Substitutions in a minibinder against ribosomal protein S6

A methionine sits among the β-strands of 30S ribosomal protein S6 from Anthocerotibacteraceae, with an isoleucine and a phenylalanine nearby and several arginines around them. This face is the target of a helical minibinder of 87 residues. All structures and outcomes here are computed, and none has been measured.

Target sequence: MNLQVLMRRYEAMYILRPTLTEEELEQSVNLFEQTLRSQGVEDLATERRGKRRLAYEIQKNKEGIYIQMTYSATGPINAELERMLRLNESVLRHSIFREGDE

Starting binder sequence: SESREEGRAEVRATLEKARRTGSKDALERLFFLLEVVPLPEEEADEIYRILQDFNEEVAKRVYEIYKKQFGESSPVVREIRRKYVGR

A model of the two together, with the target as the first chain:
Amino acid sequence: MNLQVLMRRYEAMYILRPTLTEEELEQSVNLFEQTLRSQGVEDLATERRGKRRLAYEIQKNKEGIYIQMTYSATGPINAELERMLRLNESVLRHSIFREGDE
Amino acid sequence: SESREEGRAEVRATLEKARRTGSKDALERLFFLLEVVPLPEEEADEIYRILQDFNEEVAKRVYEIYKKQFGESSPVVREIRRKYVGR
Repeated sequence: MNLQVLMRRYEAMYILRPTLTEEELEQSVNLFEQTLRSQGVEDLATERRGKRRLAYEIQKNKEGIYIQMTYSATGPINAELERMLRLNESVLRHSIFREGDE
Repeated sequence: SESREEGRAEVRATLEKARRTGSKDALERLFFLLEVVPLPEEEADEIYRILQDFNEEVAKRVYEIYKKQFGESSPVVREIRRKYVGR
């Protein structure tokens, strides 16, 4: 058995700057989706949960645009997405979680 | 209003999953939500009391998040500091 081919469900949550235009928002989300698709993820779904007030000010922003992506993937795929989210200037916060405790 | 209610409900659901399963991923999800979802001080205090029973690292993580959200001089942070860290 090769554990590297096991597919698991993941959730990526990230907060984008509220000052992005619709075009910039779409371009950012498309970039992250394409990153995942290029790695062969399955059942990718993206939910744009809208602009929300943040618990505290992050980089002088009191609000942020909340995005959730869920997908099935092998573990190594997440390293590239995590790197891109970490380095993107539009991303205020991000985390990737494995689902499946149930 | 509506988004705040959704956020607070998501915090509660994630807290329950973390408590039930002990999952590291559920705890990390909860920490993410605590950093971004505004909570009233009373609800934040209630959540901290539940989480302090997990272990010292979890309690410390939540305390650091609440310092950012409420400030070091806030009643909830000062009360946690007295109970958790001493002087």

At the start, the binder's second helix lies across the target's sheet, its first helix carries acids toward target R49 and R52, and its fourth reaches the target loop holding A55 and Y56. Each step makes substitutions in the template, meaning the best design so far, and is compared with it.

1. L34R/E35M, in the second helix, ranks far worse. Binder position 34 only grazes target A55 as either residue. E35 forms a salt bridge with target R93, whereas M35 rests against target Y56 and makes a backbone hydrogen bond with A55. The first helix also loses its salt bridges to target R52 and E102. Lost charge pairing may be the cost, though neither substitution is tested alone.

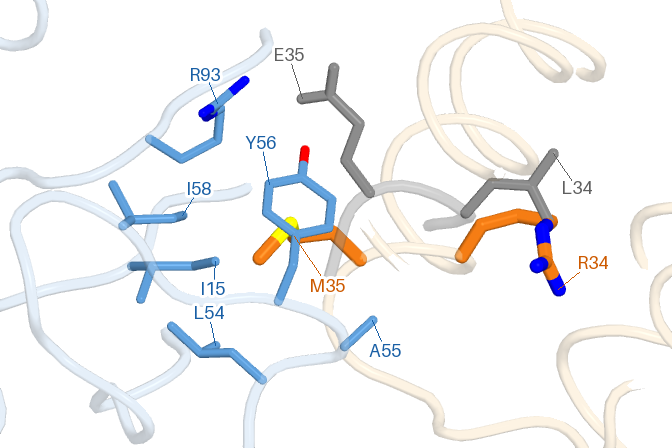
L34R/E35M near target A55, Y56 and R93, with old side chains in gray, new ones in orange and target residues in blue. Each close-up shows one of several predicted models, with close polar atoms joined by dashes; the text follows the consensus of the predictions, so the two can differ.

2. With E2P, near the start of the first helix, predicted binding is greatly reduced. The variant cannot be placed on the target with confidence. Binder E2 has no lasting contact to lose, so the contacts do not explain the result.

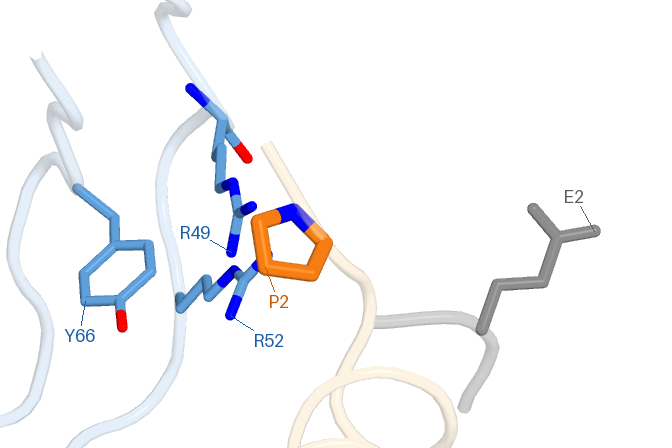
E2P overlaid on the template's pose, with target R49, R52 and Y66.

3. R20K/F32Y is computed to be strongly unfavorable, and no reliable complex emerges. In the template, binder R20 in the first helix pairs with target E102, while F32 in the second lies against target M13, I15, R93, H94, S95 and F97. A tyrosine hydroxyl might be hard to accommodate on that largely nonpolar patch, but the lysine could also be responsible.

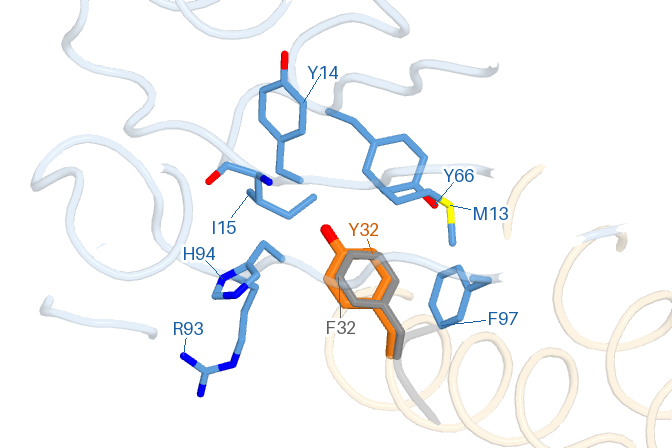
F32Y overlaid on the template's pose, with target M13, I15, R93 and F97.

4. R4E improves predicted binding and becomes the template. In the first helix, binder R4 has no persistent partner, but E4 forms a salt bridge with target R53. Binder V36 also gains packing against target I15. An acid plausibly suits this position because it faces the target's run of R49, R52 and R53, which would tend to repel another arginine.

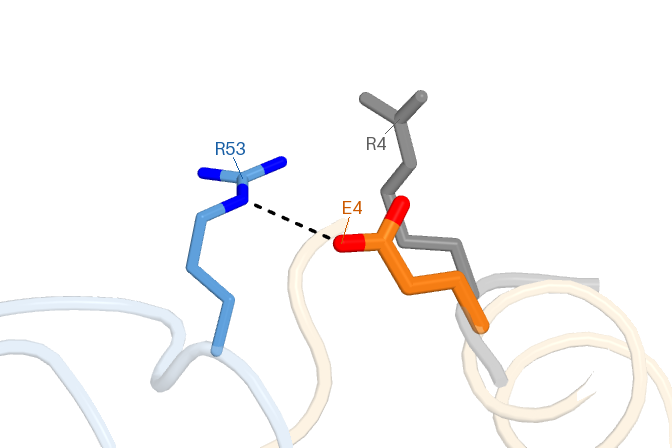
R4E beside target R53.

5. K68W, in the fourth helix, ranks worse. Tryptophan keeps the lysine's packing against target Y56 and removes a positive charge near target R93, which looks helpful on paper. Elsewhere, binder S3 leaves target R52 and binder E10 pairs with it. These contacts offer no clear reason for the decline.

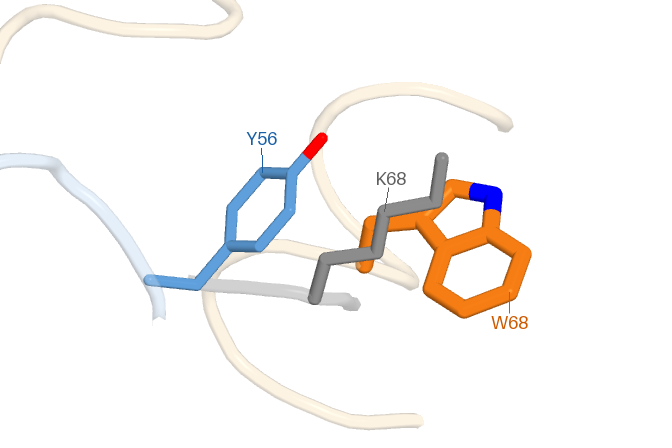
K68W beside target Y56.

6. Predicted binding is sharply reduced by F32V/P38R. Of the broad patch covered by binder F32, valine reaches only target M13. In the loop after the second helix, R38 keeps the proline's contacts with target R53, L54 and A55 but brings a like charge close to R53. Both lost packing and repulsion could contribute.

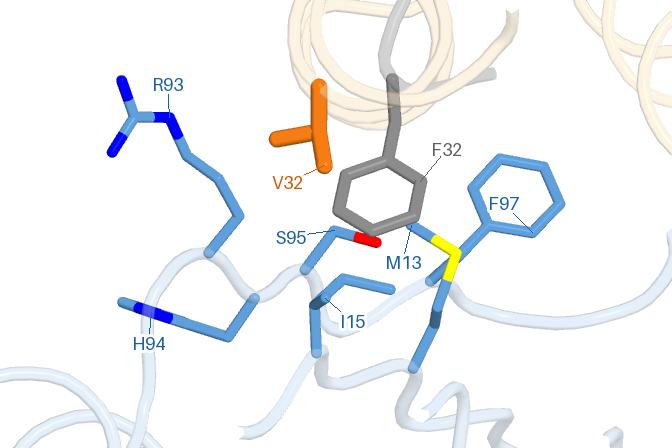
F32V with target M13, I15, R93, H94, S95 and F97.

7. E4Q/F32T is computed to be unfavorable. Neutral Q4 only brushes target R53, giving up the salt bridge, and the small, polar T32 touches just target M13 and S95. Binder R29 gains contacts with those same residues, while D25 lets go of target R98. The variant sheds a charge pair and an aromatic ring together, so their separate costs are unknown.

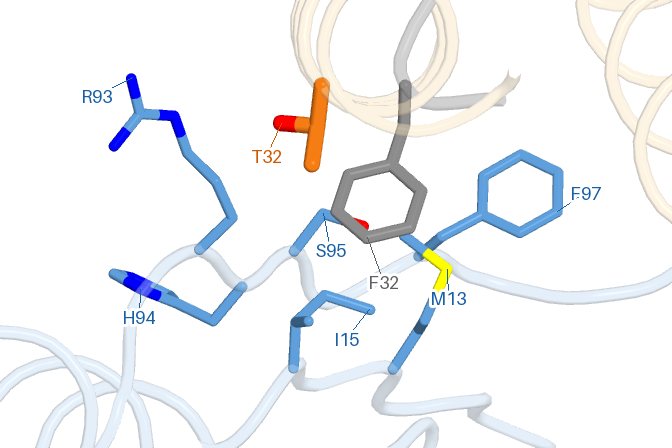
F32T with target M13, I15, S95 and F97.

8. D25Q, early in the second helix, reduces predicted binding. Binder D25 lies against target R98 and hydrogen-bonds to its backbone, whereas Q25 merely skims target F97, R98 and D101. A short carboxylate is well suited to accepting a bond from a backbone NH, and the longer, neutral glutamine probably cannot match that geometry.

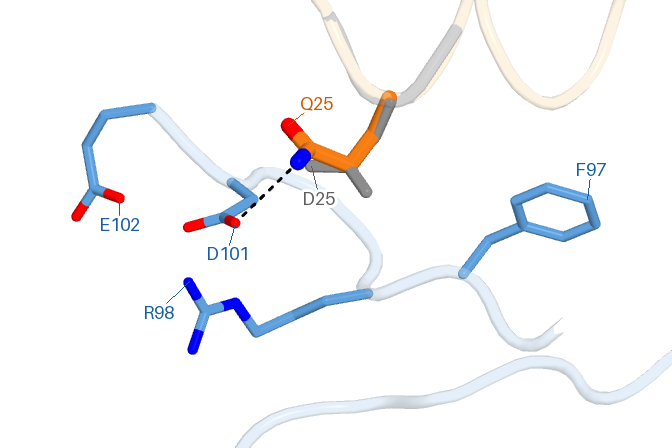
D25Q near target F97, R98 and D101.

9. E4L/R29Y ranks much worse. Leucine cannot replace the salt bridge to target R53. In the second helix, Y29 packs against target M13 and F97 but lacks the arginine's salt bridge to target E11, and binder E28 and F32 both lose touch with F97. Added nonpolar surface, even with a new pairing of binder D25 and target R98, apparently does not repay these losses.

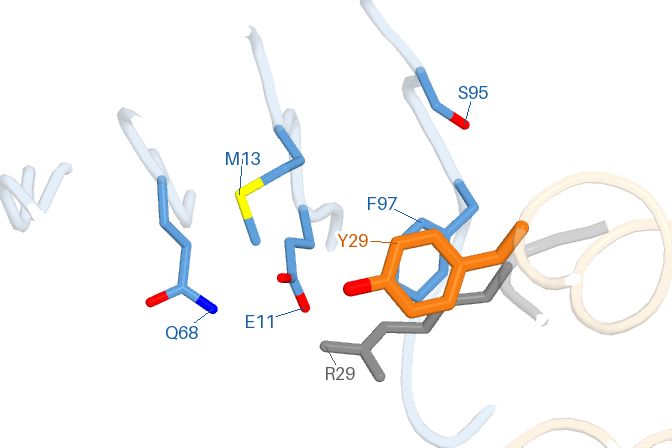
R29Y with target E11, M13 and F97.

10. For E4I/E10K, predicted binding is greatly reduced. Binder I4 holds no regular contact with the target. Farther along the first helix, E10 pairs with target R49 despite lying near target E11, while K10 puts a positive charge beside R49. Together the substitutions strip acids from a helix that faces arginines, a likely reason for the drop.

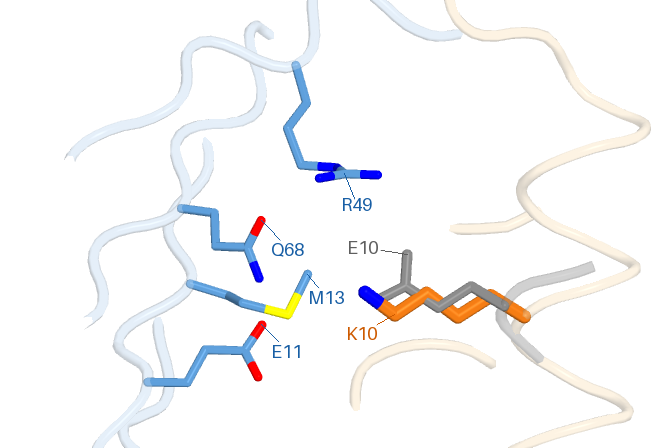
E10K near target E11 and R49.

11. E4I/F32H is computed to be highly unfavorable. No dependable pose is found, so only the template's contacts can be read: binder E4 with target R53, and F32 with the patch around target M13 and I15. Histidine keeps a ring but is smaller and more polar, which may matter, although the acid at position 4 is also gone.

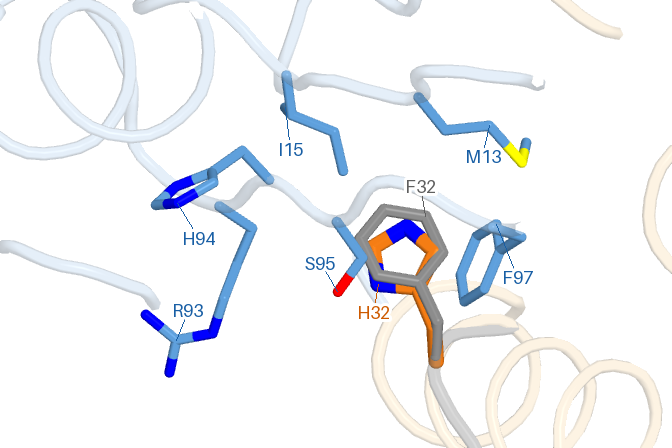
F32H overlaid on the template's pose, with target M13, I15, H94 and F97.

12. E35Q/Q69S ranks better and is carried forward as the template. By this point binder E35 packs against and hydrogen-bonds to target Y56, without its starting salt bridge. Q35 keeps those contacts and adds a hydrogen bond to target R93. In the fourth helix, S69 touches both target A55 and Y56, where glutamine reaches only A55. Binder V36 loses its backbone bond to A55. An amide that can donate and accept bonds, and a small residue close to the loop, may each help.

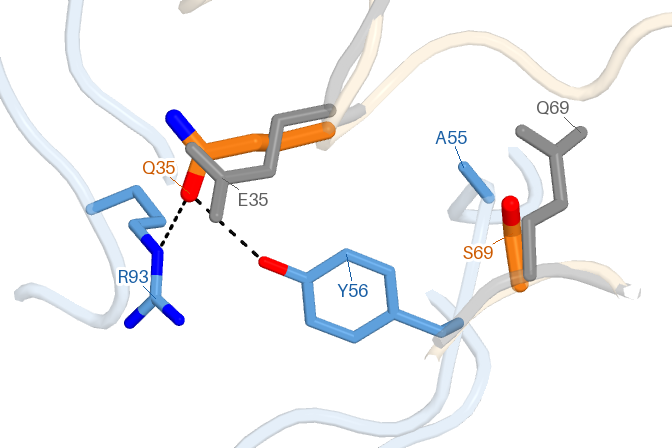
E35Q/Q69S with target A55, Y56 and R93.

13. Predicted binding is reduced with E10Y/R29L. Binder Y10 trades the salt bridge with target R49 for a hydrogen bond to target E11. L29 stays against target F97 but cannot pair with E11. Binder E6 picks up R49, yet D25 and E28 lose their hold on target R98 and F97, suggesting that this end of the second helix loosens.

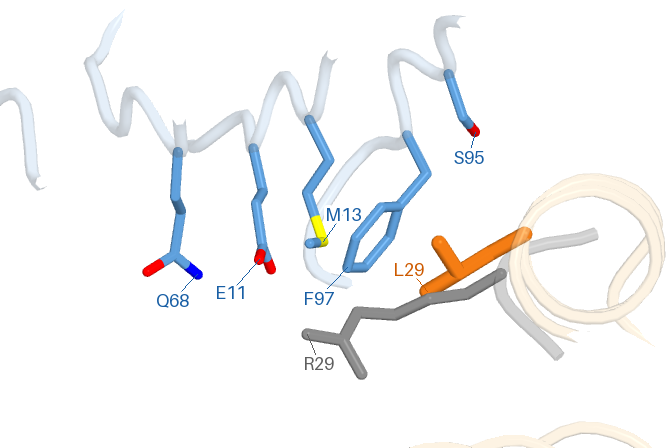
R29L with target E11, M13 and F97.

14. D25P ranks worse. Proline still leans on target R98, but its side chain cannot hydrogen-bond to that residue's backbone. Glutamine loses the same bond in step 8, so the two results point to the bond as the aspartate's likely contribution.

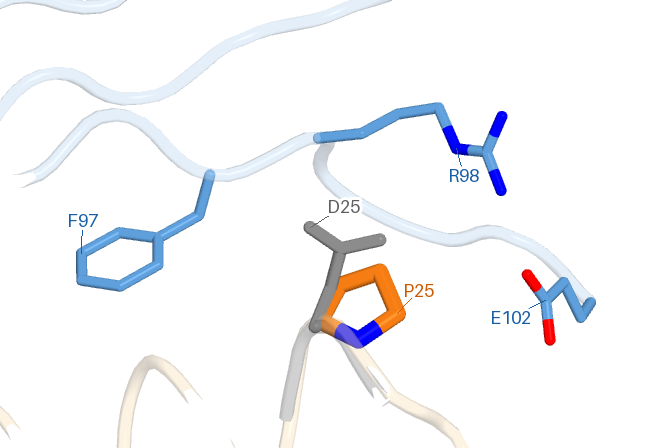
D25P near target F97 and R98.

15. Q35V/S69Y is computed to be unfavorable. Binder V35 packs against target Y56 and makes a backbone bond with A55, but the side-chain hydrogen bonds to Y56 and R93 disappear. Y69, for all its size, touches only A55, and binder E6 loses target R52. The result fits a preference for polar residues of modest size here, without showing which position matters more.

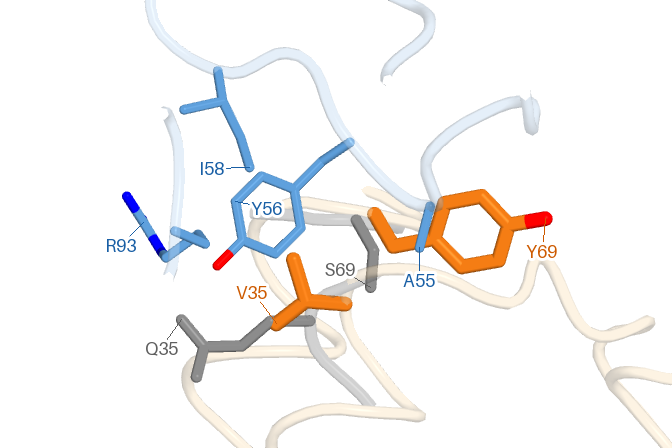
Q35V/S69Y with target A55, Y56 and R93.

16. K17H leaves predicted binding about unchanged, and the template stays. In the first helix, binder K17 only glances off target G100, and histidine has no consistent partner. There seems to be little at stake at this edge of the interface.

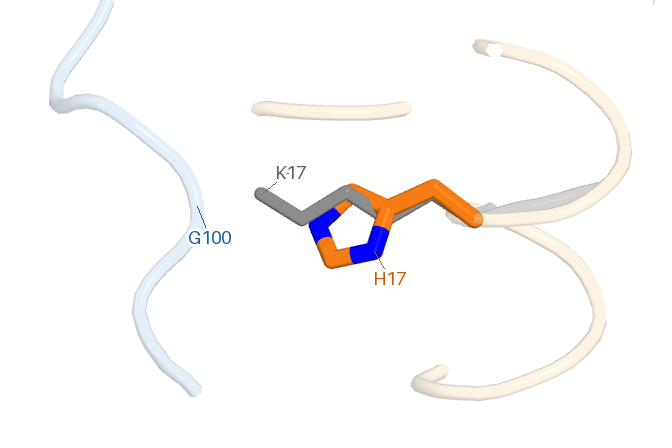
K17H near target G100.

17. E10D ranks about the same and is not adopted. The shorter acid loses the salt bridge to target R49 and just reaches target Y66, but it also escapes the like charge of target E11. Binder E6 takes over the pairing with R49, so the gains and losses may cancel.

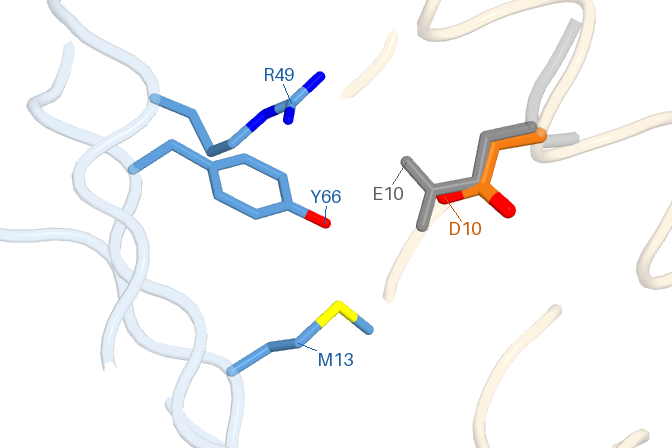
E10D near target R49 and Y66.

18. E10K, on its own, reduces predicted binding. Binder K10 forms a salt bridge with target E11, and E6 again pairs with target R49, but D25 loses its bond and packing with target R98. Since aspartate is tolerated, position 10 may be better served by negative charge near the arginines than by pairing with the neighboring acid.

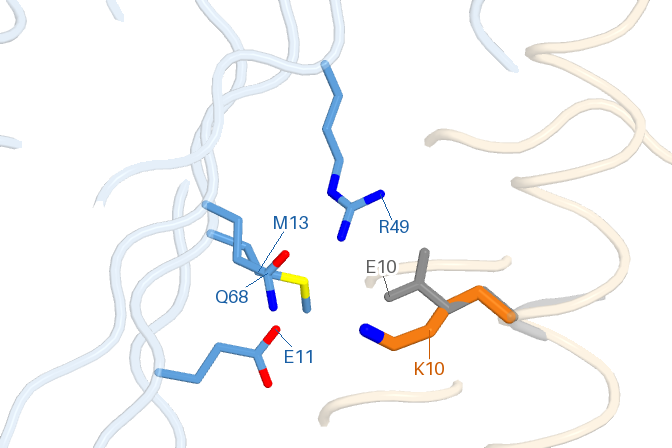
E10K with target E11, M13 and R49.

19. With F31L/I50V, predicted binding is improved, and the variant becomes the template. Neither position, in the second and third helices respectively, makes sustained contact with the target before or after. The only new contact is a backbone hydrogen bond between binder Q35 and target A55. Smaller side chains might let the helices settle differently, but the contacts do not establish a cause.

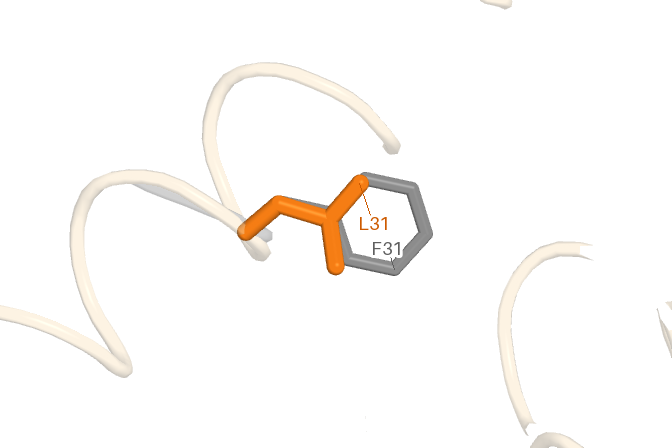
F31L, with no target residue close enough to be drawn.

The best design overall is that of step 19, carrying R4E/F31L/E35Q/I50V/Q69S. It ranks far better than the start, and its interface is predicted with confidence.

Final binder sequence: SESEEEGRAEVRATLEKARRTGSKDALERLLFLLQVVPLPEEEADEIYRVLQDFNEEVAKRVYEIYKKSFGESSPVVREIRRKYVGR

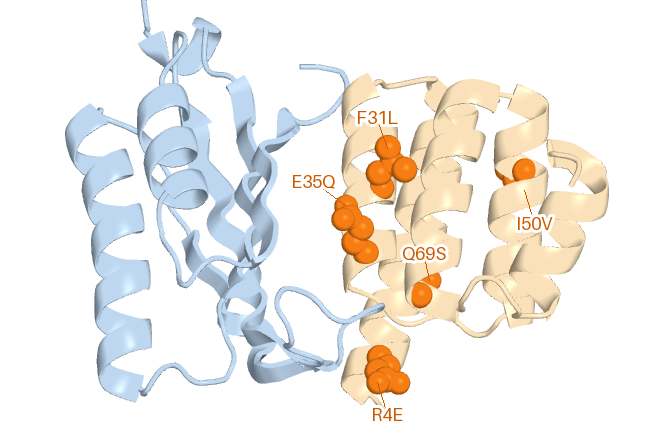
The final complex, with the target in pale blue, the binder in pale orange and side chains that differ from the start as orange spheres.

The predictions favor a binder with a nonpolar center and well-matched polar edges. At the center, binder F32 covers the patch around target M13, I15 and F97, supported by L33 and V36. Every variant replacing F32 ranks lower, though each carries a second substitution. On the first helix, the predictions favor acids facing the target's arginines: E4 for R53, E6 for R52, and glutamate or aspartate at position 10 near R49.

Along the second helix, the favored residues are aspartate at 25 for the backbone of target R98 and, on evidence from paired substitutions, arginine at 29 for target E11 and glutamine at 35 for target Y56 and R93. A small serine at 69 fits beside the target's A55–Y56 loop, and leucine at 31 with valine at 50 is favored away from the interface. The predictions argue against positive charge facing the target's arginines, replacing salt bridges or hydrogen bonds with nonpolar bulk, tryptophan at 68, and proline at 2 or 25.